# Nanobody side chains at the surface of a DinB family protein

A lysine on a loop of the target, a DinB family protein from Gammaproteobacteria, lies where the three complementarity-determining regions (CDRs) of the starting nanobody meet.

Target sequence: MDLSSNFRMLAVYNQRMNKQLLRVCSKLTHEQLHQNTNSFFPTIMAHWNHILFGDLIMLQRLVANELVSVEATVLEKLPLAKSVSDTFASNLDSLSELRGLVDSIYIEITKQFTADSCNQIVRYTTTEGQVIERTVGEFCQHIFNHQTHHRGQLTCLLSQFGLDFGCTDLPMIVPEGIRT

Starting nanobody: QVQLVESGGGSVQAGGSLRLSCAASGNLWLVVAMGWFRQGPGKEREGVASIIRGTDSTYYTDSVKGRFTISQDNAKNTIYLQMNSLKPEDTAMYFCAGGQVYEGGALIPELWQYWGRGTQVTVSS

Folding the sequences together gives this model.
């Protein structure tokens, strides 16, 4: 298994899990989605907006390094990530639409990777002004790790609201594995 | 992918004013910030002023604070530099820049990705 096939599998996992958890979140009221929890981010909506921030800023870096191609008409539909405190959607319907678009883009860009392209360098500047270089492999592993980490926080909150969020096991969510 | 076109340069006497414009076109989804940089004769390029697009976040080098004002018209994808109380020391080629740059790199030329051709500003004593 090479990194490129691994990332295609993880993009499918990401899309399916986001769809599943957003359906569970649709059982919550607007007030519950914005309720201050005693957790890492104040609310369920804040966790979702943070995952979007991570995915958007990382996509911006990949496109700026010319490591992936995305049609300009598709990019025009996306908000620009500028600050860790960005809020891209304030209601679940708008969030779900944007989350779905971003997930589809990650499905498509992971198809562009090869074993060799995963060794290329992503060069970018952090919000603090540090210049960072990482291989595409390291960079994309962080993207999917970050998504799963914060979805874990979301499942904890959903459980505290008494909601069954279903299975999260990779082999159950992506039974085809790397055979995409 | 991004084109930046400066205008408004010229010659002025000390104490005068000029206004620079920079229009951006192309894939502007790649441009988090826009800014102005300058290079005087025999000197290194230095940051002058910058702005995070669509926000009120602006940054200035100390030597221009109170004299220069950066502004933006987001509908036209254009930034401006209003330069007042000009000094001979302000004489330089002024460059518009754009990139995926945030607060920590707002005036550091090496961190900016897209550059215009520059416009000359000459301030005579």
């Amino acid at each position: 298994m090479d990194l490129s096939s691994n990332f295609r599998m993880l993009a499918v996992y990401n899309q399916r899990m986001n769809k599943q958890l957003l359906r569970v979140c649709s059982k919550l009221t607007h007030e519950q989605l914005h309720q201050n929890t005693n957790s890492f981010f104040p609310t369920i909506m804040a966790h979702w907006n943070h995952i979007l921030f991570g995915d958007l800023i990382m996509l911006q870096r990949l496109v700026a390094n010319e490591l992936v191609s995305v049609e300009a008409t598709v990019l025009e539909k996306l908000p620009l990530a500028k600050s860790v405190s960005d809020t891209f959607a304030s209601n679940l319907d708008s969030l779900s639409e944007l989350r779905g678009l971003v997930d589809s883009i990650y499905i498509e860009i992971t198809k562009q990777f090869t074993a060799d392209s995963c060794n290329q360098i992503v060069r970018y500047t952090t919000t603090e002004g540090q210049v960072i270089e990482r291989t595409v492999g390291e960079f994309c592993q962080h993207i999917f790790n970050h998504q799963t980490h914060h979805r874990g926080q979301l499942t904890c909150l959903l459980s505290q609201f008494g909601l069954d969020f279903g299975c999260t096991d990779l082999p159950m969510i992506v039974p085809e594995g790397i055979r995409t | 992918q991004v084109q930046l076109v400066e205008s408004g340069g010229g010659s002025v006497q000390a104490g005068g004013s000029l206004r620079l414009s920079c229009a951006a076109s192309g894939n502007l989804w790649l441009v988090v910030a826009m800014g102005w940089f300058r290079q005087g004769p025999g000197k290194e390029r230095e940051g002058v002023a910058s702005i995070i697009r669509g926000t009120d976040s602006t940054y200035y080098t100390d030597s221009v604070k109170g004299r220069f004002t950066i502004s933006q018209d987001n509908a036209k994808n254009t930034i401006y530099l209003q330069m007042n109380s000009l000094k001979p020391e302000d004489t330089a080629m002024y460059f518009c820049a754009g990139g995926q740059v945030y607060e920590g790199g707002a005036l550091i030329p090496e961190l900016w990705q897209y550059w215009g051709r520059g416009t000359q500003v000459t301030v005579s004593s």

Every structure and every effect on binding described here is a computational prediction, not a measurement. Numbering is sequential along each chain and follows no antibody scheme.

The lysine, target Lys82, touches binder Val32, Ile52 and Tyr102 and hydrogen bonds to the backbone of binder Arg53. Nearby, binder Trp29 rests on a largely hydrophobic patch formed by target Leu59, Gln60, Val63, Leu75, Leu78 and Leu80. Each step makes replacements in the incumbent, the best binder so far.

## 1. p.Trp29Gly and p.Gly104Tyr

According to the prediction, p.Trp29Gly with p.Gly104Tyr makes the binder far worse at holding the target. No reliable pose emerges. Glycine removes the CDR1 ring that covers the patch and hydrogen bonds to the backbone of target Leu78 and Pro79. That loss is the likelier cause, since binder Gly104 only grazes the target. The starting design remains the incumbent.

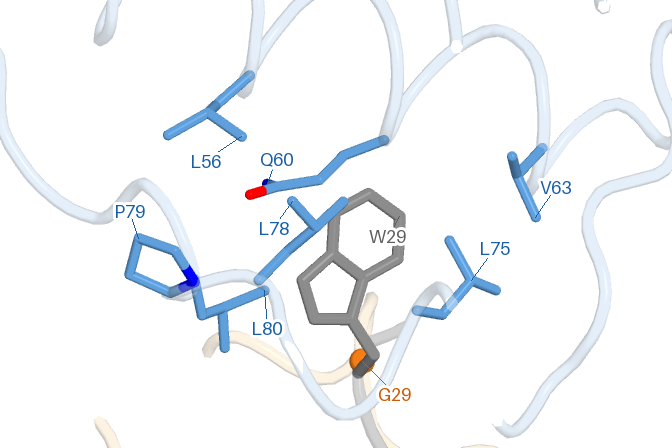
The p.Trp29Gly variant laid onto the earlier pose, with the old residue gray, the new one orange and target residues, including Leu75, Leu78 and Leu80, blue. Throughout, dashed lines are the polar contacts of just the one model drawn; the text follows the consensus of the predictions, so the two can differ.

## 2. p.Arg53Ser and p.Leu111Ile

Combining p.Arg53Ser and p.Leu111Ile gives a far worse predicted binder, which is discarded. In the incumbent, Arg53 bonds to target Lys82 through its backbone, which serine also has, and Leu111 skims target Thr125, Gly129 and Val131. The variant cannot be placed with confidence, and these contacts do not explain why.

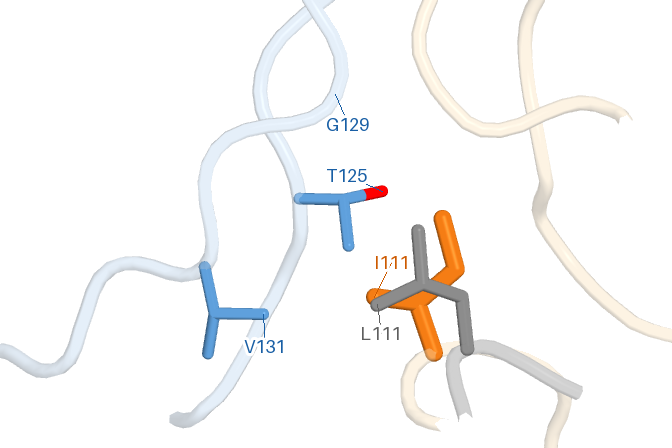
The p.Leu111Ile replacement beside target Thr125, Gly129 and Val131.

## 3. p.Gly105His

The binder bearing p.Gly105His is expected to engage the target less tightly than the incumbent does, and is dropped. Gly105 in CDR3 brushes target Gly129. A histidine ring may fit poorly there, although the variant's pose is too uncertain to tell.

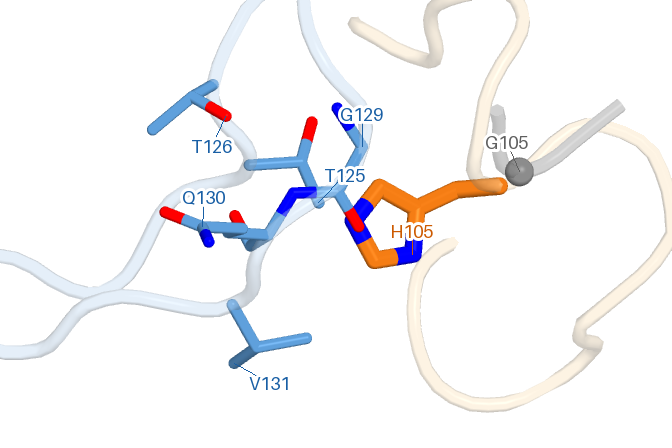
The p.Gly105His replacement near target Thr125, Gly129 and Val131.

## 4. p.Gln100Leu

When p.Gln100Leu enters the binder, predicted affinity rises. Gln100 in CDR3 lies against target Gln60 and hydrogen bonds to its backbone. Leucine gives up that bond but touches both Gln60 and Arg61, suggesting that the aliphatic stems of these helical residues suit a nonpolar partner.

Binder Trp29 also gains a backbone hydrogen bond to target Gln60 while losing Val63, and binder Leu30 and Thr55 reach Gln60 and Lys82, respectively. This variant becomes the incumbent.

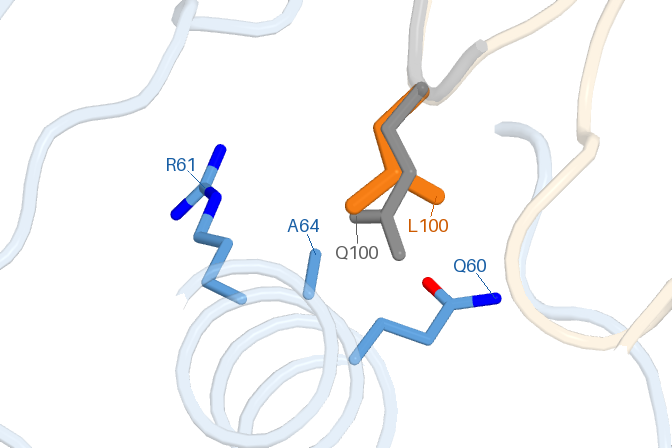
The p.Gln100Leu replacement with target Gln60, Arg61 and Ala64.

## 5. p.Gly54Glu and p.Leu100His

By the model's reckoning, the variant with p.Gly54Glu and p.Leu100His is a weaker binder than the incumbent. Glu54 in CDR2 turns a glancing contact with target Lys82 into a salt bridge, while His100 keeps target Gln60 but trades Arg61 for Ile57.

The pose shifts: binder Tyr102 gains hydrogen bonds to target Lys82 and Thr125, but binder Trp29 and Val32 lose Leu80, and Val32 also loses Lys82. The new polar bonds apparently fail to repay the lost packing. Neither replacement is kept.

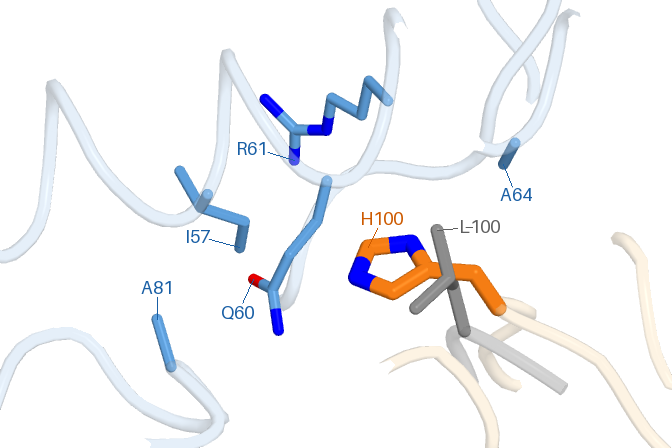
The p.Leu100His replacement among target Ile57, Gln60 and Arg61.

## 6. p.Gly104Tyr

The prediction is that p.Gly104Tyr leaves the binder about as good at holding the target, so the incumbent stands. Glycine only skirts target Thr127 to Gly129, whereas tyrosine leans on Glu128, a gain perhaps offset as binder Leu111 loses Gly129. This neutral result, although in a slightly different background, points to p.Trp29Gly as the damaging replacement in step 1.

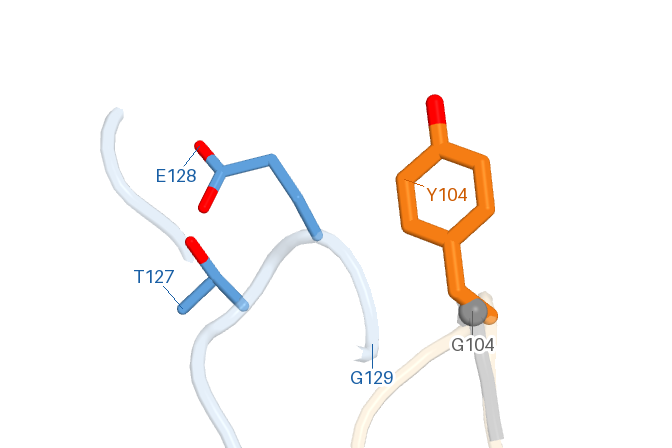
The p.Gly104Tyr replacement beside target Thr127, Glu128 and Gly129.

## 7. p.Leu100Ile

The replacement p.Leu100Ile yields a far worse modelled binder, and Leu100 stays. Isoleucine retains target Gln60 but misses Arg61, and binder Leu30 also loses Gln60. Of the residues tried at position 100, only leucine settles against Arg61. Shape therefore seems to matter as well as hydrophobicity, since isoleucine differs only in branching closer to the backbone.

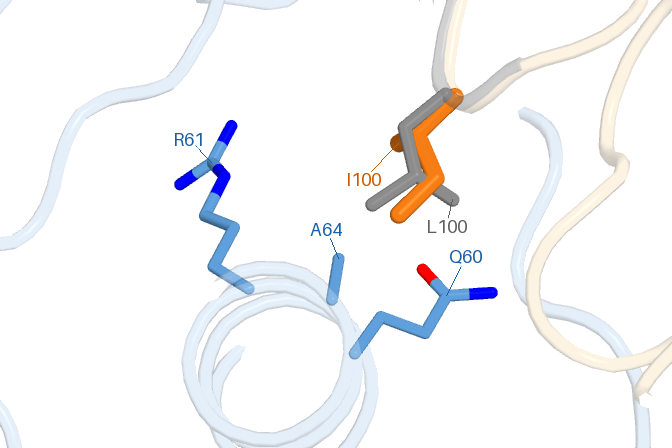
The p.Leu100Ile replacement with target Gln60, Arg61 and Ala64.

## 8. p.Val31Thr and p.Ile52Val

With p.Val31Thr and p.Ile52Val, the binder is predicted to engage the target far less tightly than the incumbent does. Threonine adds polarity where Val31 grazes target Leu80, and valine shortens a side chain resting on target Lys82. Without a dependable pose or separate variants, the cause is unresolved. Both are rejected.

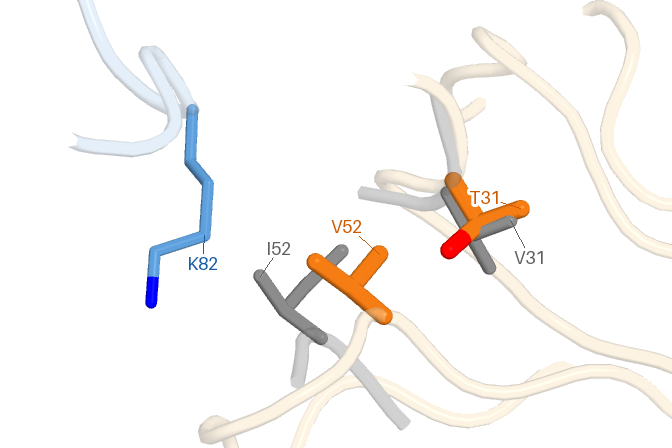
The p.Ile52Val and p.Val31Thr replacements with target Lys82.

## 9. p.Leu30Ile, p.Gly105Met and p.Ala106Pro

When p.Leu30Ile, p.Gly105Met and p.Ala106Pro are introduced together, computed affinity rises, and all three are carried forward. Met105 lies across target Thr125, Thr127 and Gly129, a surface glycine hardly reaches. Its flexible chain may adapt where the histidine ring of step 3 cannot. Pro106 newly brushes Gly129 and may stiffen CDR3, while Ile30 keeps target Val63 and Ala64 but loses Gln60.

Binder Tyr102 exchanges contact with target Thr127 for a hydrogen bond to Gln60, and binder Arg53 loses its bond to Lys82. No single replacement can take the credit.

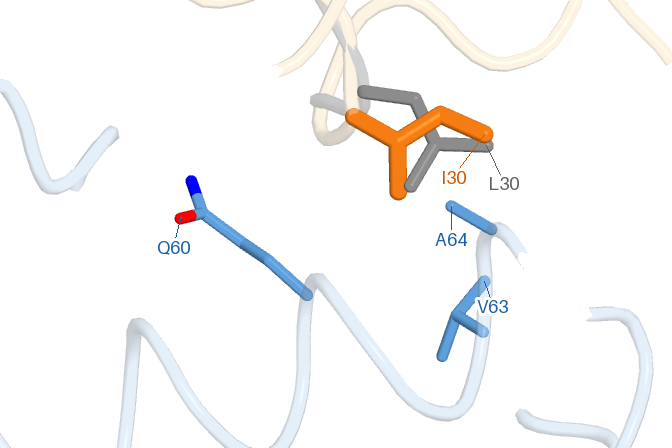
The p.Leu30Ile replacement with target Gln60, Val63 and Ala64.

## 10. p.Trp29Phe and p.Ile52Leu

The model judges the variant with p.Trp29Phe and p.Ile52Leu a stronger binder, making it the new incumbent. Phe29 keeps target Leu59, Gln60, Leu75 and Leu78, along with the backbone bond to Gln60, but gives up Leu80 and the bond to Pro79. Leu52 scarcely reaches Lys82.

The gains appear elsewhere: binder Arg53 meets target Leu80, and binder Gln1 and Glu103 hydrogen bond to target Glu66 and Ser83, respectively. The pair may let the nanobody seat itself better overall.

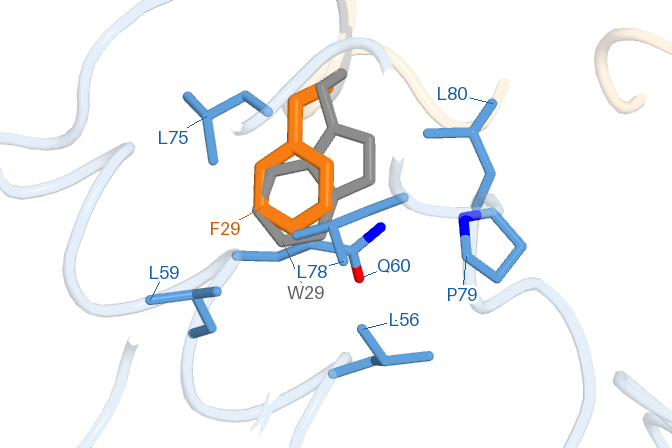
The p.Trp29Phe replacement among target Leu59, Gln60, Leu75 and Leu78.

## 11. p.Leu52Phe and p.Glu103Asp

According to the prediction, p.Leu52Phe with p.Glu103Asp makes the binder worse at holding the target, and neither is retained. Phe52 restores packing against target Lys82. Asp103 preserves the backbone pairing with Lys82 and the hydrogen bond to Ser83, but no longer packs against that serine. Binder Met105 loses target Thr125, Thr127 and Gly129, perhaps because the shorter acid or the bulkier ring displaces CDR3.

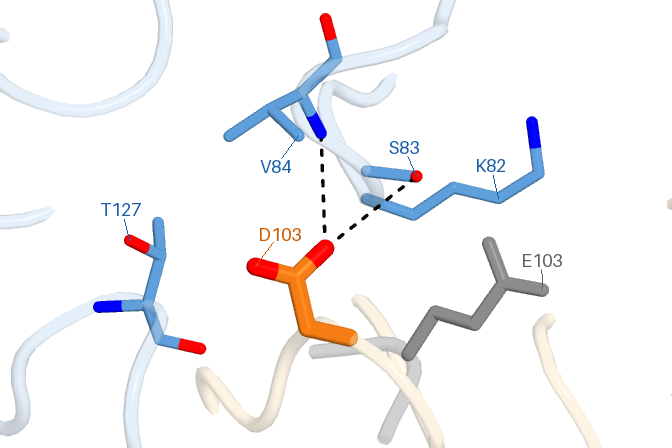
The p.Glu103Asp replacement near target Lys82, Ser83 and Val84.

## 12. p.Phe29Leu, p.Leu52Phe and p.Glu103Arg

Together, p.Phe29Leu, p.Leu52Phe and p.Glu103Arg produce a far worse predicted binder, which has no trustworthy pose and is set aside. The replacements remove the aromatic ring from the leucine patch, add bulk beside target Lys82 and put a positive charge near that lysine. Any of these could contribute.

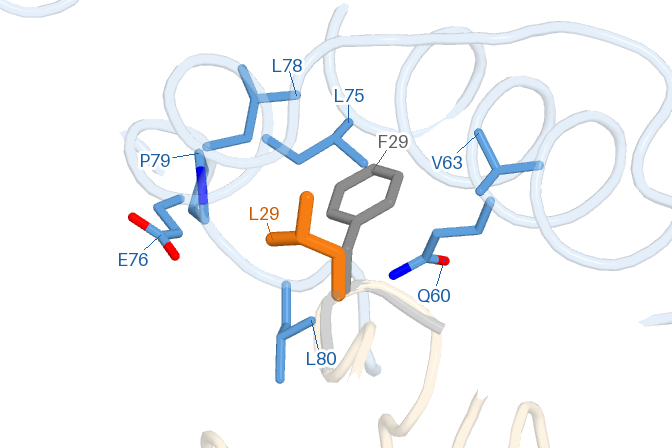
The p.Phe29Leu replacement, with the variant laid onto the earlier pose, near target Gln60, Leu75 and Leu78.

## 13. p.Ile30Leu, p.Tyr102Lys and p.Tyr114Leu

The binder bearing p.Ile30Leu, p.Tyr102Lys and p.Tyr114Leu is expected to engage the target far less tightly than the incumbent, which stays. No convincing pose is found. Leu30 is tolerated in earlier designs and Tyr114 only grazes target Ala64, so suspicion falls on position 102. Its tyrosine touches target Ile57, Ala81, Lys82 and Thr127 and hydrogen bonds to Gln60, a role that a flexible cation probably cannot fill.

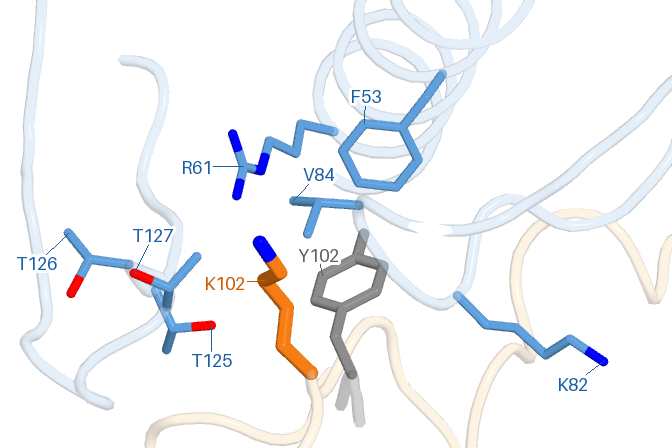
The p.Tyr102Lys replacement among target Arg61, Lys82 and Thr127.

## 14. p.Leu28Phe

When p.Leu28Phe is introduced, predicted affinity falls sharply, so Leu28 is retained. Either side chain makes only marginal contact with target Leu80. Binder Arg53 loses its packing against Leu80, but this hardly accounts for so large a fall.

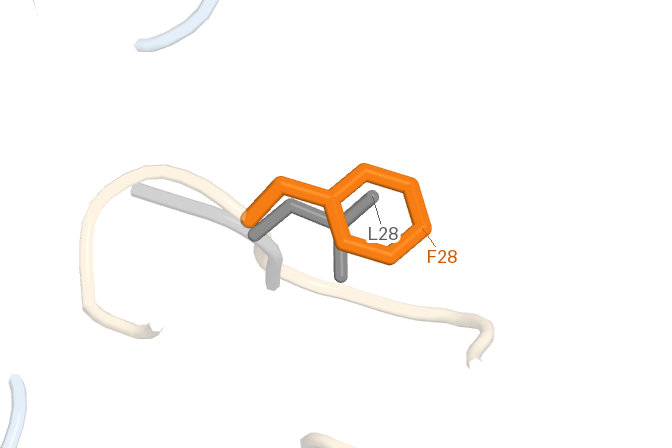
The p.Leu28Phe replacement, with no target residue close enough to draw.

## 15. p.Asn27Trp and p.Val32Pro

By the model's reckoning, the variant with p.Asn27Trp and p.Val32Pro is a far weaker binder, and it is discarded. Trp27 rests on target Val63, which asparagine only skims, and Pro32 keeps target Lys82 while adding Leu80. These added contacts do not explain the outcome, although strain in CDR1 is one possibility.

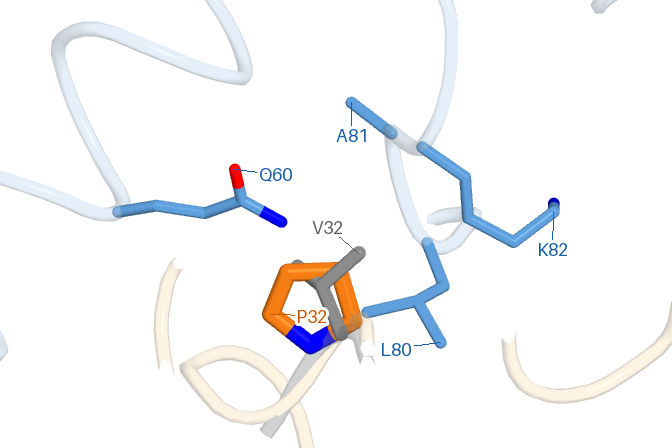
The p.Val32Pro replacement beside target Leu80, Ala81 and Lys82.

## 16. p.Val31Pro, p.Glu103Gln and p.Leu111Val

The prediction is that p.Val31Pro, p.Glu103Gln and p.Leu111Val make the binder far worse at holding the target, leaving the incumbent unchanged. Val31 and Leu111 have little target contact, but proline could distort CDR1, and glutamine removes a negative charge beside target Lys82 and Ser83. The pose is unreliable, so both explanations remain tentative.

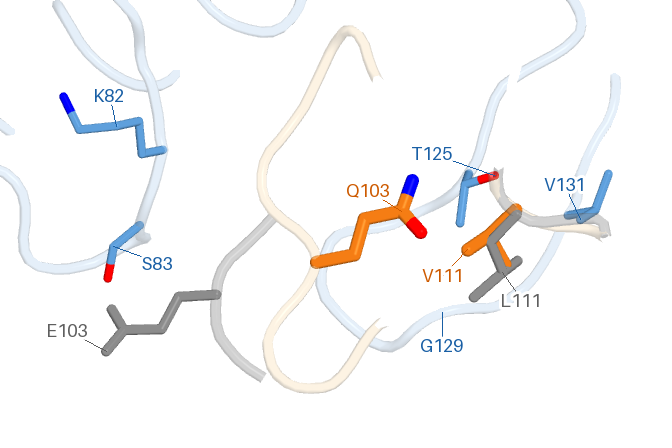
The p.Glu103Gln and p.Leu111Val replacements, with the variant laid onto the earlier pose, near target Lys82, Ser83, Thr125 and Val131.

## The final design and the preferences of the site

The best design overall comes from step 10 and carries p.Trp29Phe, p.Leu30Ile, p.Ile52Leu, p.Gln100Leu, p.Gly105Met and p.Ala106Pro. It is predicted to bind far better than the starting nanobody, with moderate confidence in the modelled interface.

Final sequence: QVQLVESGGGSVQAGGSLRLSCAASGNLFIVVAMGWFRQGPGKEREGVASILRGTDSTYYTDSVKGRFTISQDNAKNTIYLQMNSLKPEDTAMYFCAGGLVYEGMPLIPELWQYWGRGTQVTVSS

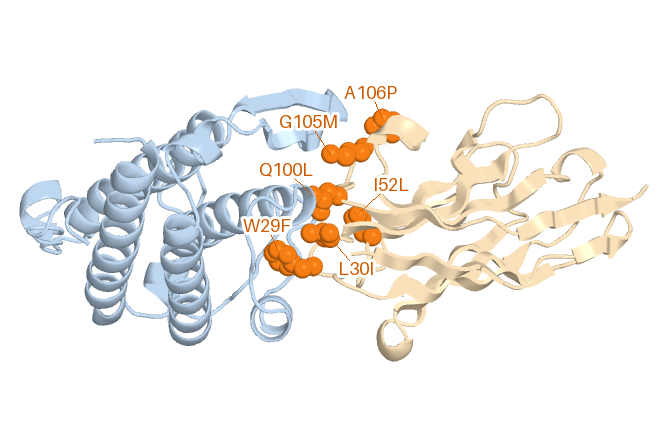
The whole final complex, with the target pale blue, the binder pale orange and side chains that differ from the start shown as orange spheres.

The predictions favor an aromatic ring at binder position 29 against the target's leucine patch, with an aliphatic neighbor at 30 over Val63 and Ala64. In CDR3 they favor leucine at 100 across target Gln60 and Arg61, tyrosine at 102 between the helix and the Lys82 loop, glutamate at 103 beside Ser83, and methionine at 105 over Thr125, Thr127 and Gly129. Binder Val32 and Thr55 complete the packing around Lys82. Of these choices, only Leu100 is isolated by single replacements, and the rest are inferred from combinations.

The predictions disfavor isoleucine at 100, histidine at 105 and phenylalanine at 28. Less directly, they argue against losing the ring at 29, placing positive charge at 102 or 103, introducing proline at 31 or 32, and gaining a salt bridge at the expense of established packing.